Fitting a minibinder to an ArsR-type helix-turn-helix protein

How can a small protein grip a surface where arginines, histidines and a few acids mingle with nonpolar patches? Water competes for every polar group, so a binder must replace the hydrogen bonds it displaces while fitting closely against the greasy parts. Here a 63-residue minibinder faces that problem on an HTH arsR-type domain-containing protein.

Target sequence: MAAVSTTDPRLRALAHPVRLRMLSLLWSAPLSAAALARELAISHALASQHLRRLDAAGLVELADVRARRGGRERRYRAVRGPWLTEQQEGQPLLAESLARNLLDRVAHRAPGTAGVTTDAELWVSPDAWAAARRRLHAIMTELHDAAQPPHAPGTVRVGATLMAFEMTDPPPAAED

Starting binder: SEEERKKEILKAFIELFEYLRKKYGKYDKEVIELFDEIQLYLVKNKGLDPNILDDVFIKLFIQ

Backbone model:
Amino acid sequence: MAAVSTTDPRLRALAHPVRLRMLSLLWSAPLSAAALARELAISHALASQHLRRLDAAGLVELADVRARRGGRERRYRAVRGPWLTEQQEGQPLLAESLARNLLDRVAHRAPGTAGVTTDAELWVSPDAWAAARRRLHAIMTELHDAAQPPHAPGTVRVGATLMAFEMTDPPPAAED
Amino acid sequence: SEEERKKEILKAFIELFEYLRKKYGKYDKEVIELFDEIQLYLVKNKGLDPNILDDVFIKLFIQ
């Protein structure tokens, strides 16, 4: 079997659910490989390797290096920008990883708590869509900016997955 | 040669995970974790290209 080749290193990196989840955790605070290993329930060596793959793709950056007993601790953060919302090719691979992470997160939904669930396929003017995209981006940015380090006192753990996009009008499919 | 050994290792790795993917499916988290563990070893100790191994992962478990 020949390996499939992707043209975008960011898509190659994020077409792995563990790395996608790792990136999503780095929005909360700068985190070390050790902290990520704990949150993801994987070995330190695996967390370090996944971090190197994200770093090589330009998705994370070194935030600081702190002195610790026994050495130095390197902490990473997610590179800011609309990189996920700007991708136009390879979206099915990203969508697959997002869907897997969504299912895992929903399995841990706190019973009886408030949430937002919506599903829609809509026809809207281009101006209405552009305005909606800006508002969605602003809301998610506010949520990310409000985030505190994992397990900070007085916080709740929130899973949020959003994908909104313009669709093509496909030709009529063959009837079953 | 070193290049031939890398090709043989890559072939054996692909065959193993084609078998495991067929047996347990593409969503089995233990198989995926095993893939990641062996990939780490192969990159670190045998010099295999992580881009190639990530492409194998995509083919077997994502597509």
């Amino acid at each position: 079997m020949a390996a499939v080749s992707t043209t975008d290193p960011r898509l190659r990196a994020l077409a792995h659910p563990v790395r996608l989840r790792m990136l999503s955790l780095l929005w909360s605070a700068p985190l070390s490989a050790a902290a990520l290993a704990r949150e993801l329930a994987i070995s330190h060596a695996l967390a370090s390797q996944h971090l190197r793959r994200l770093d090589a793709a330009g998705l994370v950056e070194l935030a600081d290096v702190r002195a610790r007993r026994g050495g130095r601790e390197r902490r990473y953060r997610a590179v800011r920008g609309p990189w996920l919302t700007e991708q136009q090719e390879g979206q099915p691979l990203l969508a697959e990883s997002l869907a897997r992470n969504l299912l895992d997160r929903v399995a841990h939904r706190a019973p009886g708590t408030a949430g937002v669930t919506t599903d829609a396929e809509l026809w809207v003017s281009p101006d209405a869509w552009a305005a909606a995209r800006r508002r969605l981006h602003a809301i998610m940015t506010e949520l990310h900016d409000a985030a505190q380090p994992p397990h900070a006192p007085g916080t709740v753990r929130v899973g949020a997955t959003l994908m909104a996009f313009e669709m093509t009008d496909p030709p009529p499919a063959a009837e079953d | 040669s070193e290049e031939e050994r890398k090709k043989e290792i890559l072939k054996a790795f692909i065959e193993l995970f084609e078998y495991l993917r067929k047996k347990y499916g593409k969503y089995d988290k233990e198989v995926i974790e095993l893939f990641d563990e062996i990939q780490l070893y192969l990159v670190k100790n045998k010099g295999l290209d992580p881009n190639i191994l990530d492409d194998v992962f995509i083919k077997l478990f994502i597509q």

All structures and shifts in binding come from computation, not experiment. Each variant is compared with the baseline, the best design so far.

1. Q: Are Y to M at position 27 and D to E at position 54 expected to increase affinity? A: No; a decrease is expected. In the binder's loop, M27 keeps tyrosine's packing on target R100 and adds contact with E96. In helix 3, E54 still forms salt bridges with target R19 and R53 but no longer packs on R12. Binder K29 also loses its bridge to target D104. These losses may outweigh the gains, and the starting design remains the baseline.

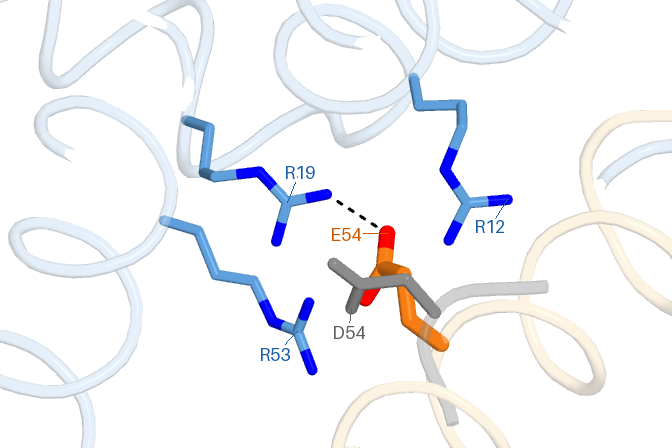
D to E at position 54 beside target R12, R19 and R53, with the old side chain gray, the new one orange and target residues blue. Here and below, any dashes link polar atoms that lie close in one sampled model; some don't hold up in repeat predictions, and the text doesn't count them.

2. Q: With Y to R at position 27 and K to N at position 59, does the binder become less sticky? A: No, it is predicted to become stickier. R27 still packs on target R100 and adds a salt bridge to E96, which plausibly outweighs having two positive charges close together. Position 59, in helix 3, has no steady contact before or after, though its share cannot be separated. Both changes enter the baseline.

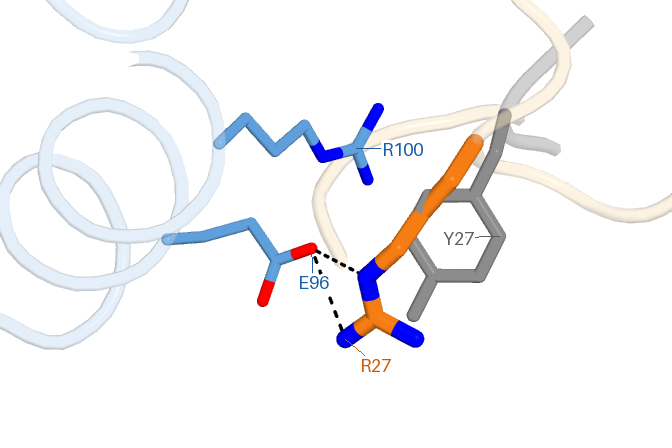
Y to R at position 27, with target E96 and R100.

3. Q: Do P to D at position 50 and F to Y at position 57 strengthen binding? A: No, modelled binding gets much weaker. Both sit in helix 3. D50 keeps proline's packing on target R53 and adds salt bridges to R52 and R53. Y57 retains phenylalanine's contact with target H16 but loses P17. The hydroxyl may fit poorly, or the helix may miss its rigid proline. Neither change is kept.

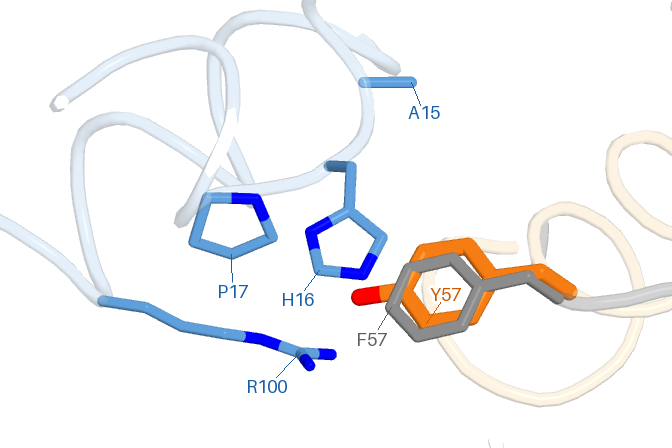
F to Y at position 57, with target A15, H16, P17 and R100.

4. Q: What is the effect of D to G at position 36 and F to D at position 57? A: Negative, and strongly so in the prediction. In the baseline, D36 in helix 2 hydrogen-bonds to target H16 and H50, while F57 rests on H16 and P17. Glycine has no side chain to offer, and aspartate replaces a nonpolar ring with a charge. The variant cannot be placed reliably, so its contacts are unknown. The baseline stands.

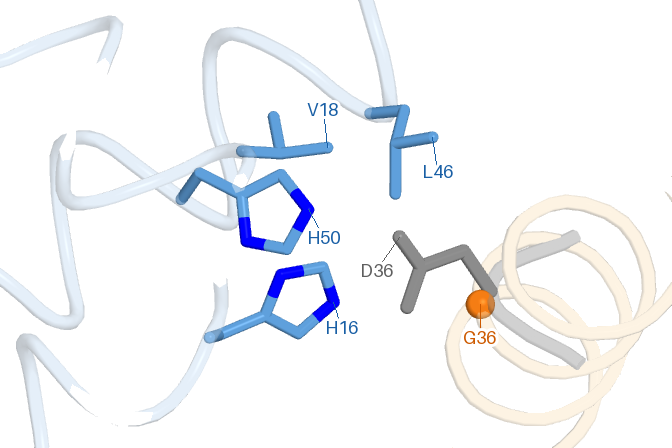
D to G at position 36, overlaid on the baseline pose, with target H16, V18, L46 and H50.

5. Q: What do L to F at position 40 and N to D at position 51 do to binding? A: They are predicted to strengthen it. In helix 2, F40 keeps leucine's contacts with target L46 and Q49 and trades A45 for H50. In helix 3, N51 hydrogen-bonds to target R53, whereas D51 forms salt bridges with both R12 and R53. A broad ring and a well-placed acid could each help, and both join the baseline.

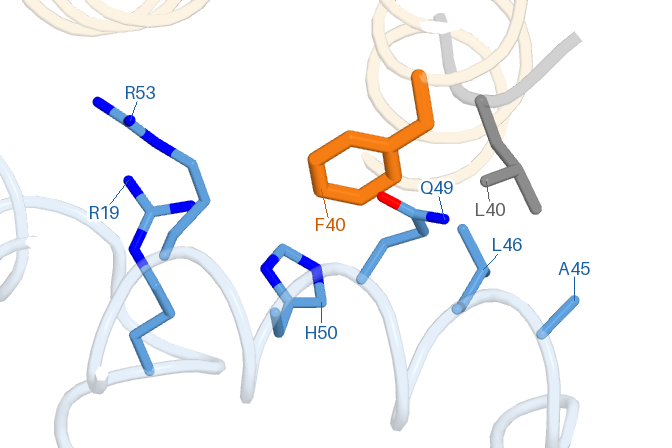
L to F at position 40, with target R19, A45, L46, Q49, H50 and R53.

6. Q: Should K to R at position 29 and I to T at position 62 raise affinity? A: No; a large decrease is expected. In helix 2, R29 gives up lysine's bridge to target D104 and bonds to the backbone of target A41. Near the end of helix 3, I62 packs on target A15, P17, L93 and E96, but T62 reaches only E96. Threonine seems too small and polar for this patch. Both changes are dropped.

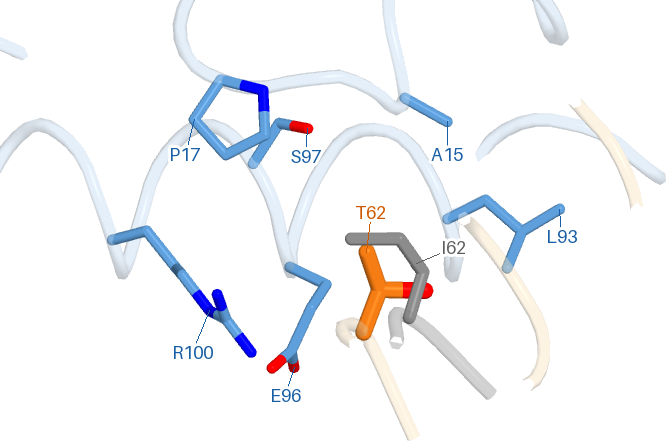
I to T at position 62, with target A15, P17, L93, E96, S97 and R100.

7. Q: Do D to N at position 28 and Q to M at position 39 leave the binder less sticky? A: No, stickier, according to the model. Loop position 28 has no steady target contact either way. In helix 2, M39 just grazes target R53, where glutamine has no steady contact in the baseline, and binder F40 now packs on R53 too. These small differences explain little, but both changes carry forward.

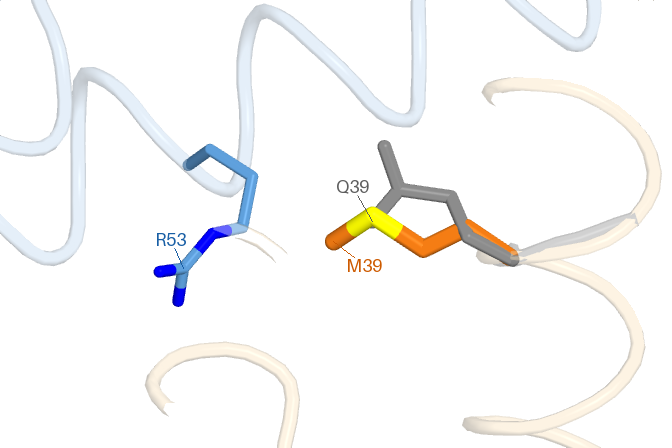
Q to M at position 39, with target R53.

8. Q: Is binding strengthened by D to G at position 55 and I to L at position 62? A: No, it is predicted to get much weaker. In helix 3, G55 loses aspartate's salt bridge to target R12 and its packing on V4 and S5, while L62 touches the same residues as isoleucine. Glycine, which also tends to loosen helices, is the likelier cause, though leucine is not cleared. The baseline is unchanged.

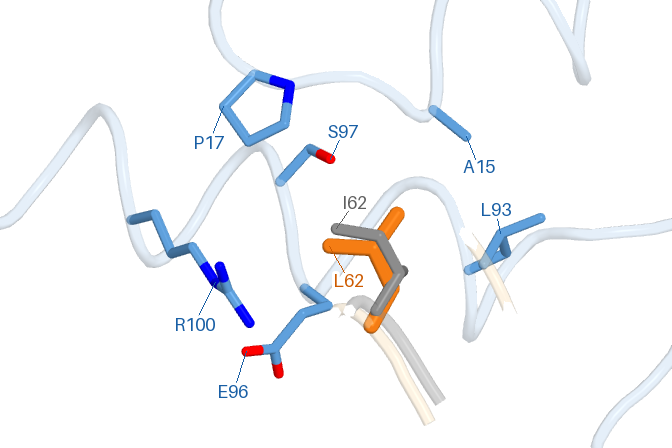
I to L at position 62, with target A15, P17, L93, E96, S97 and R100.

9. Q: What is the effect of K to R at position 29 with D to N at position 54? A: Negative, by a wide computed margin. This time R29 keeps the bridge to target D104. N54 replaces aspartate's bridges to target R19 and R53 with hydrogen bonds to R19 and the R12 backbone, and binder D51 loses hold of R12. Removing a charge among these arginines probably costs most. Neither change stays.

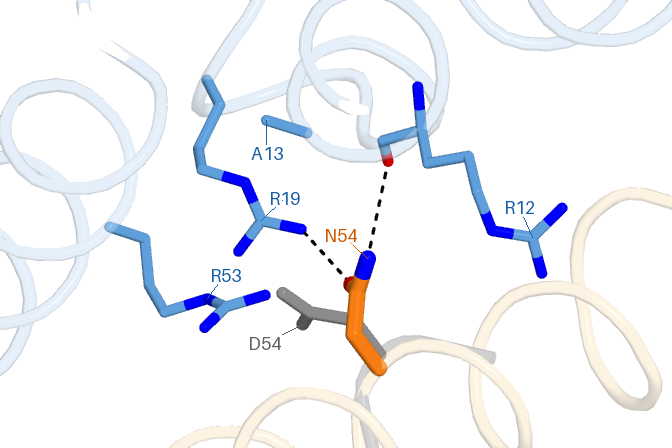
D to N at position 54, with target R12, A13, R19 and R53.

10. Q: What do F to L at position 40 and P to E at position 50 do to binding? A: They weaken it greatly in the model. L40 touches target A45 and Q49, giving up the ring's contacts with L46, H50 and R53. E50 gains a bridge to target R53 and a hydrogen bond to Q49 but loses proline's backbone bond to R53. The new polar contacts apparently cannot compensate, and the baseline holds.

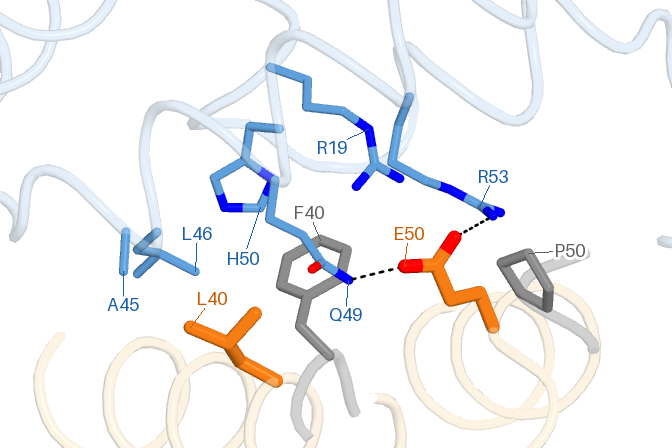
F to L at position 40 and P to E at position 50, with target R19, A45, L46, Q49, H50 and R53.

11. Q: Is higher affinity expected from D to K at position 36 and N to V at position 59? A: No; a steep decrease is expected. In the current baseline, N59 touches target M1 and hydrogen-bonds to the A2 backbone, a bond valine's side chain cannot make. Lysine likewise cannot accept hydrogen bonds from the target's histidines as D36 can. With no trustworthy pose for the variant, these explanations are tentative. Both changes are discarded.

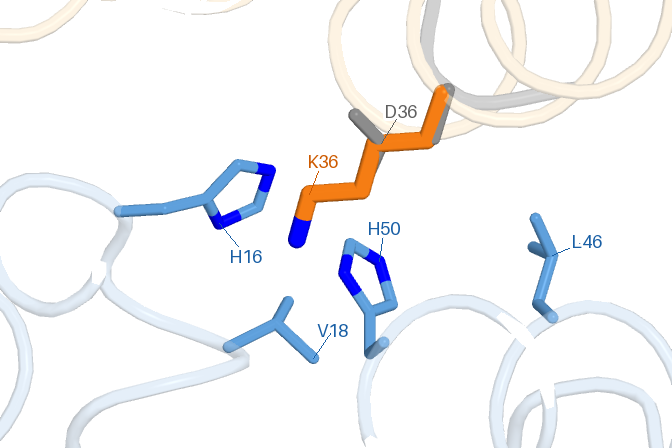
D to K at position 36, overlaid on the baseline pose, with target H16, V18, L46 and H50.

12. Q: With R to Y at position 27 and P to D at position 50, is the binder less sticky? A: Yes, it is predicted to be far less sticky. Y27 still packs on target R100 but forfeits the E96 bridge. D50 gains a bridge to target R53 while losing the backbone bond to it. Acids at position 50 have now appeared in three losing variants, suggesting proline's shape matters, though each had a companion change. The baseline stays.

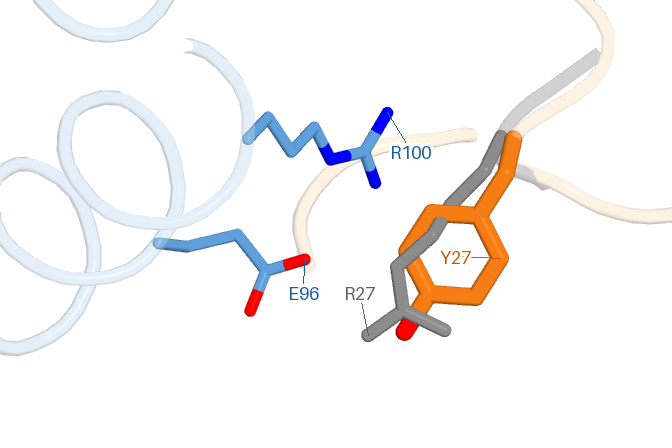
R to Y at position 27, with target E96 and R100.

13. Q: Do D to Y at position 54 and D to N at position 55 strengthen binding? A: No, computed binding gets far weaker. The two aspartates together bridge target R12, R19 and R53. Both replacements are neutral, and tyrosine is bulky too. Lost charge pairing is a reasonable inference, but the variant's placement is too uncertain to show its contacts. Neither is adopted.

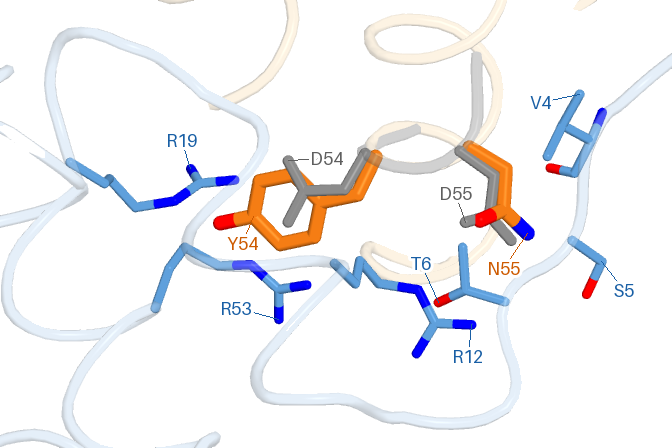
D to Y at position 54 and D to N at position 55, overlaid on the baseline pose, with target V4, S5, T6, R12, R19 and R53.

14. Q: What is the effect of R to N at position 27 and F to T at position 40? A: Negative, as predicted. N27 hydrogen-bonds to target R100 but no longer bridges to E96. T40 touches only target Q49, losing L46, H50 and R53. Both side chains seem too short to do their predecessors' work, and the baseline is retained.

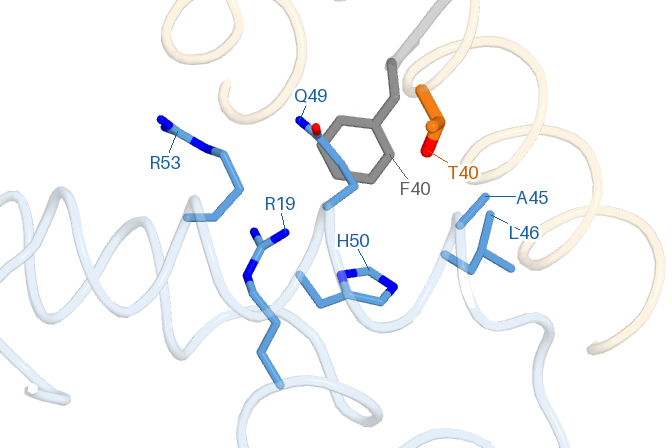
F to T at position 40, with target R19, A45, L46, Q49, H50 and R53.

15. Q: What happens to binding with L to A at position 60 and I to Y at position 62? A: It is predicted to weaken. In helix 3, A60 loses leucine's faint contact with target M1. Y62 adds hydrogen bonds to target S97 and the A15 backbone but leaves P17, while binder R27 and K29 lose their bridges to target E96 and D104. The larger ring may shift this end of the interface. Both changes are set aside.

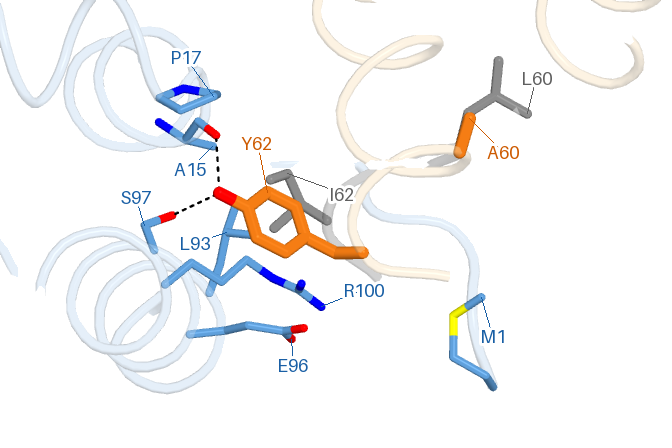
I to Y at position 62 and L to A at position 60, with target M1, A15, P17, L93, E96, S97 and R100.

16. Q: Are D to E at position 54 and N to K at position 59 expected to increase affinity? A: No; a large decrease is expected. E54 keeps its bridges to target R19 and R53, but binder P50 loses contact with R53, and K59 loses asparagine's hold on target M1 and A2. Glutamate also accompanies the decline in variant 1, so its extra length may be unwelcome. The baseline remains.

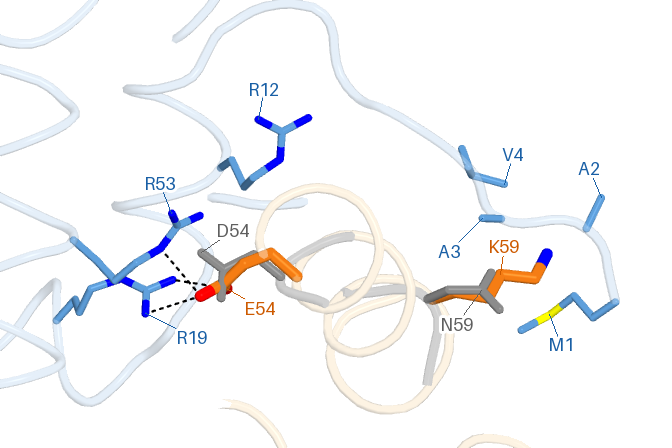
D to E at position 54 and N to K at position 59, with target M1, A2, A3, V4, R12, R19 and R53.

The best design is variant 7, which carries R27, N28, M39, F40, D51 and N59. It is predicted to bind far better than the starting design, with a confidently modelled interface.

Final binder: SEEERKKEILKAFIELFEYLRKKYGKRNKEVIELFDEIMFYLVKNKGLDPDILDDVFINLFIQ

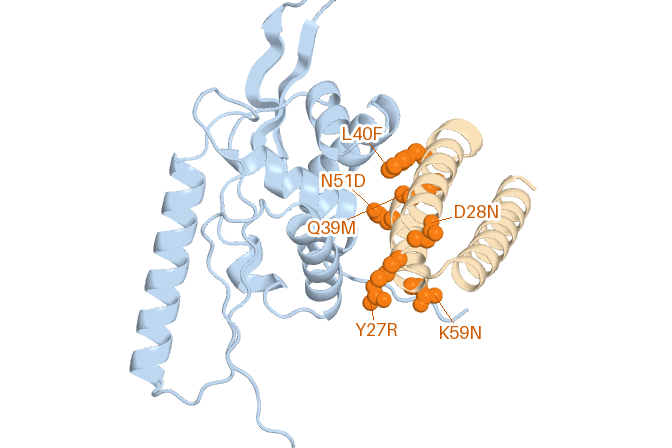
The final complex, with the target pale blue, the binder pale orange and side chains that differ from the start as orange spheres.

What does this target want? Since changes come in pairs, each preference is an inference. The predictions favor aspartates at binder positions 51, 54 and 55 facing target R12, R19 and R53, and another at 36 for target H16 and H50. They favor positive residues opposite the target's acids: binder R27 for E96 and K29 for D104. For packing, they favor binder F40 against target L46, Q49, H50 and R53, F57 against H16 and P17, and I62 against A15, P17 and L93, with proline at 50 and asparagine at 59 in support.

The predictions disfavor removing those aspartates, lengthening the one at 54, shrinking the side chain at 40, or putting polar groups at 57 and 62. They also discourage an acid in place of the proline at 50, even though it gains a salt bridge.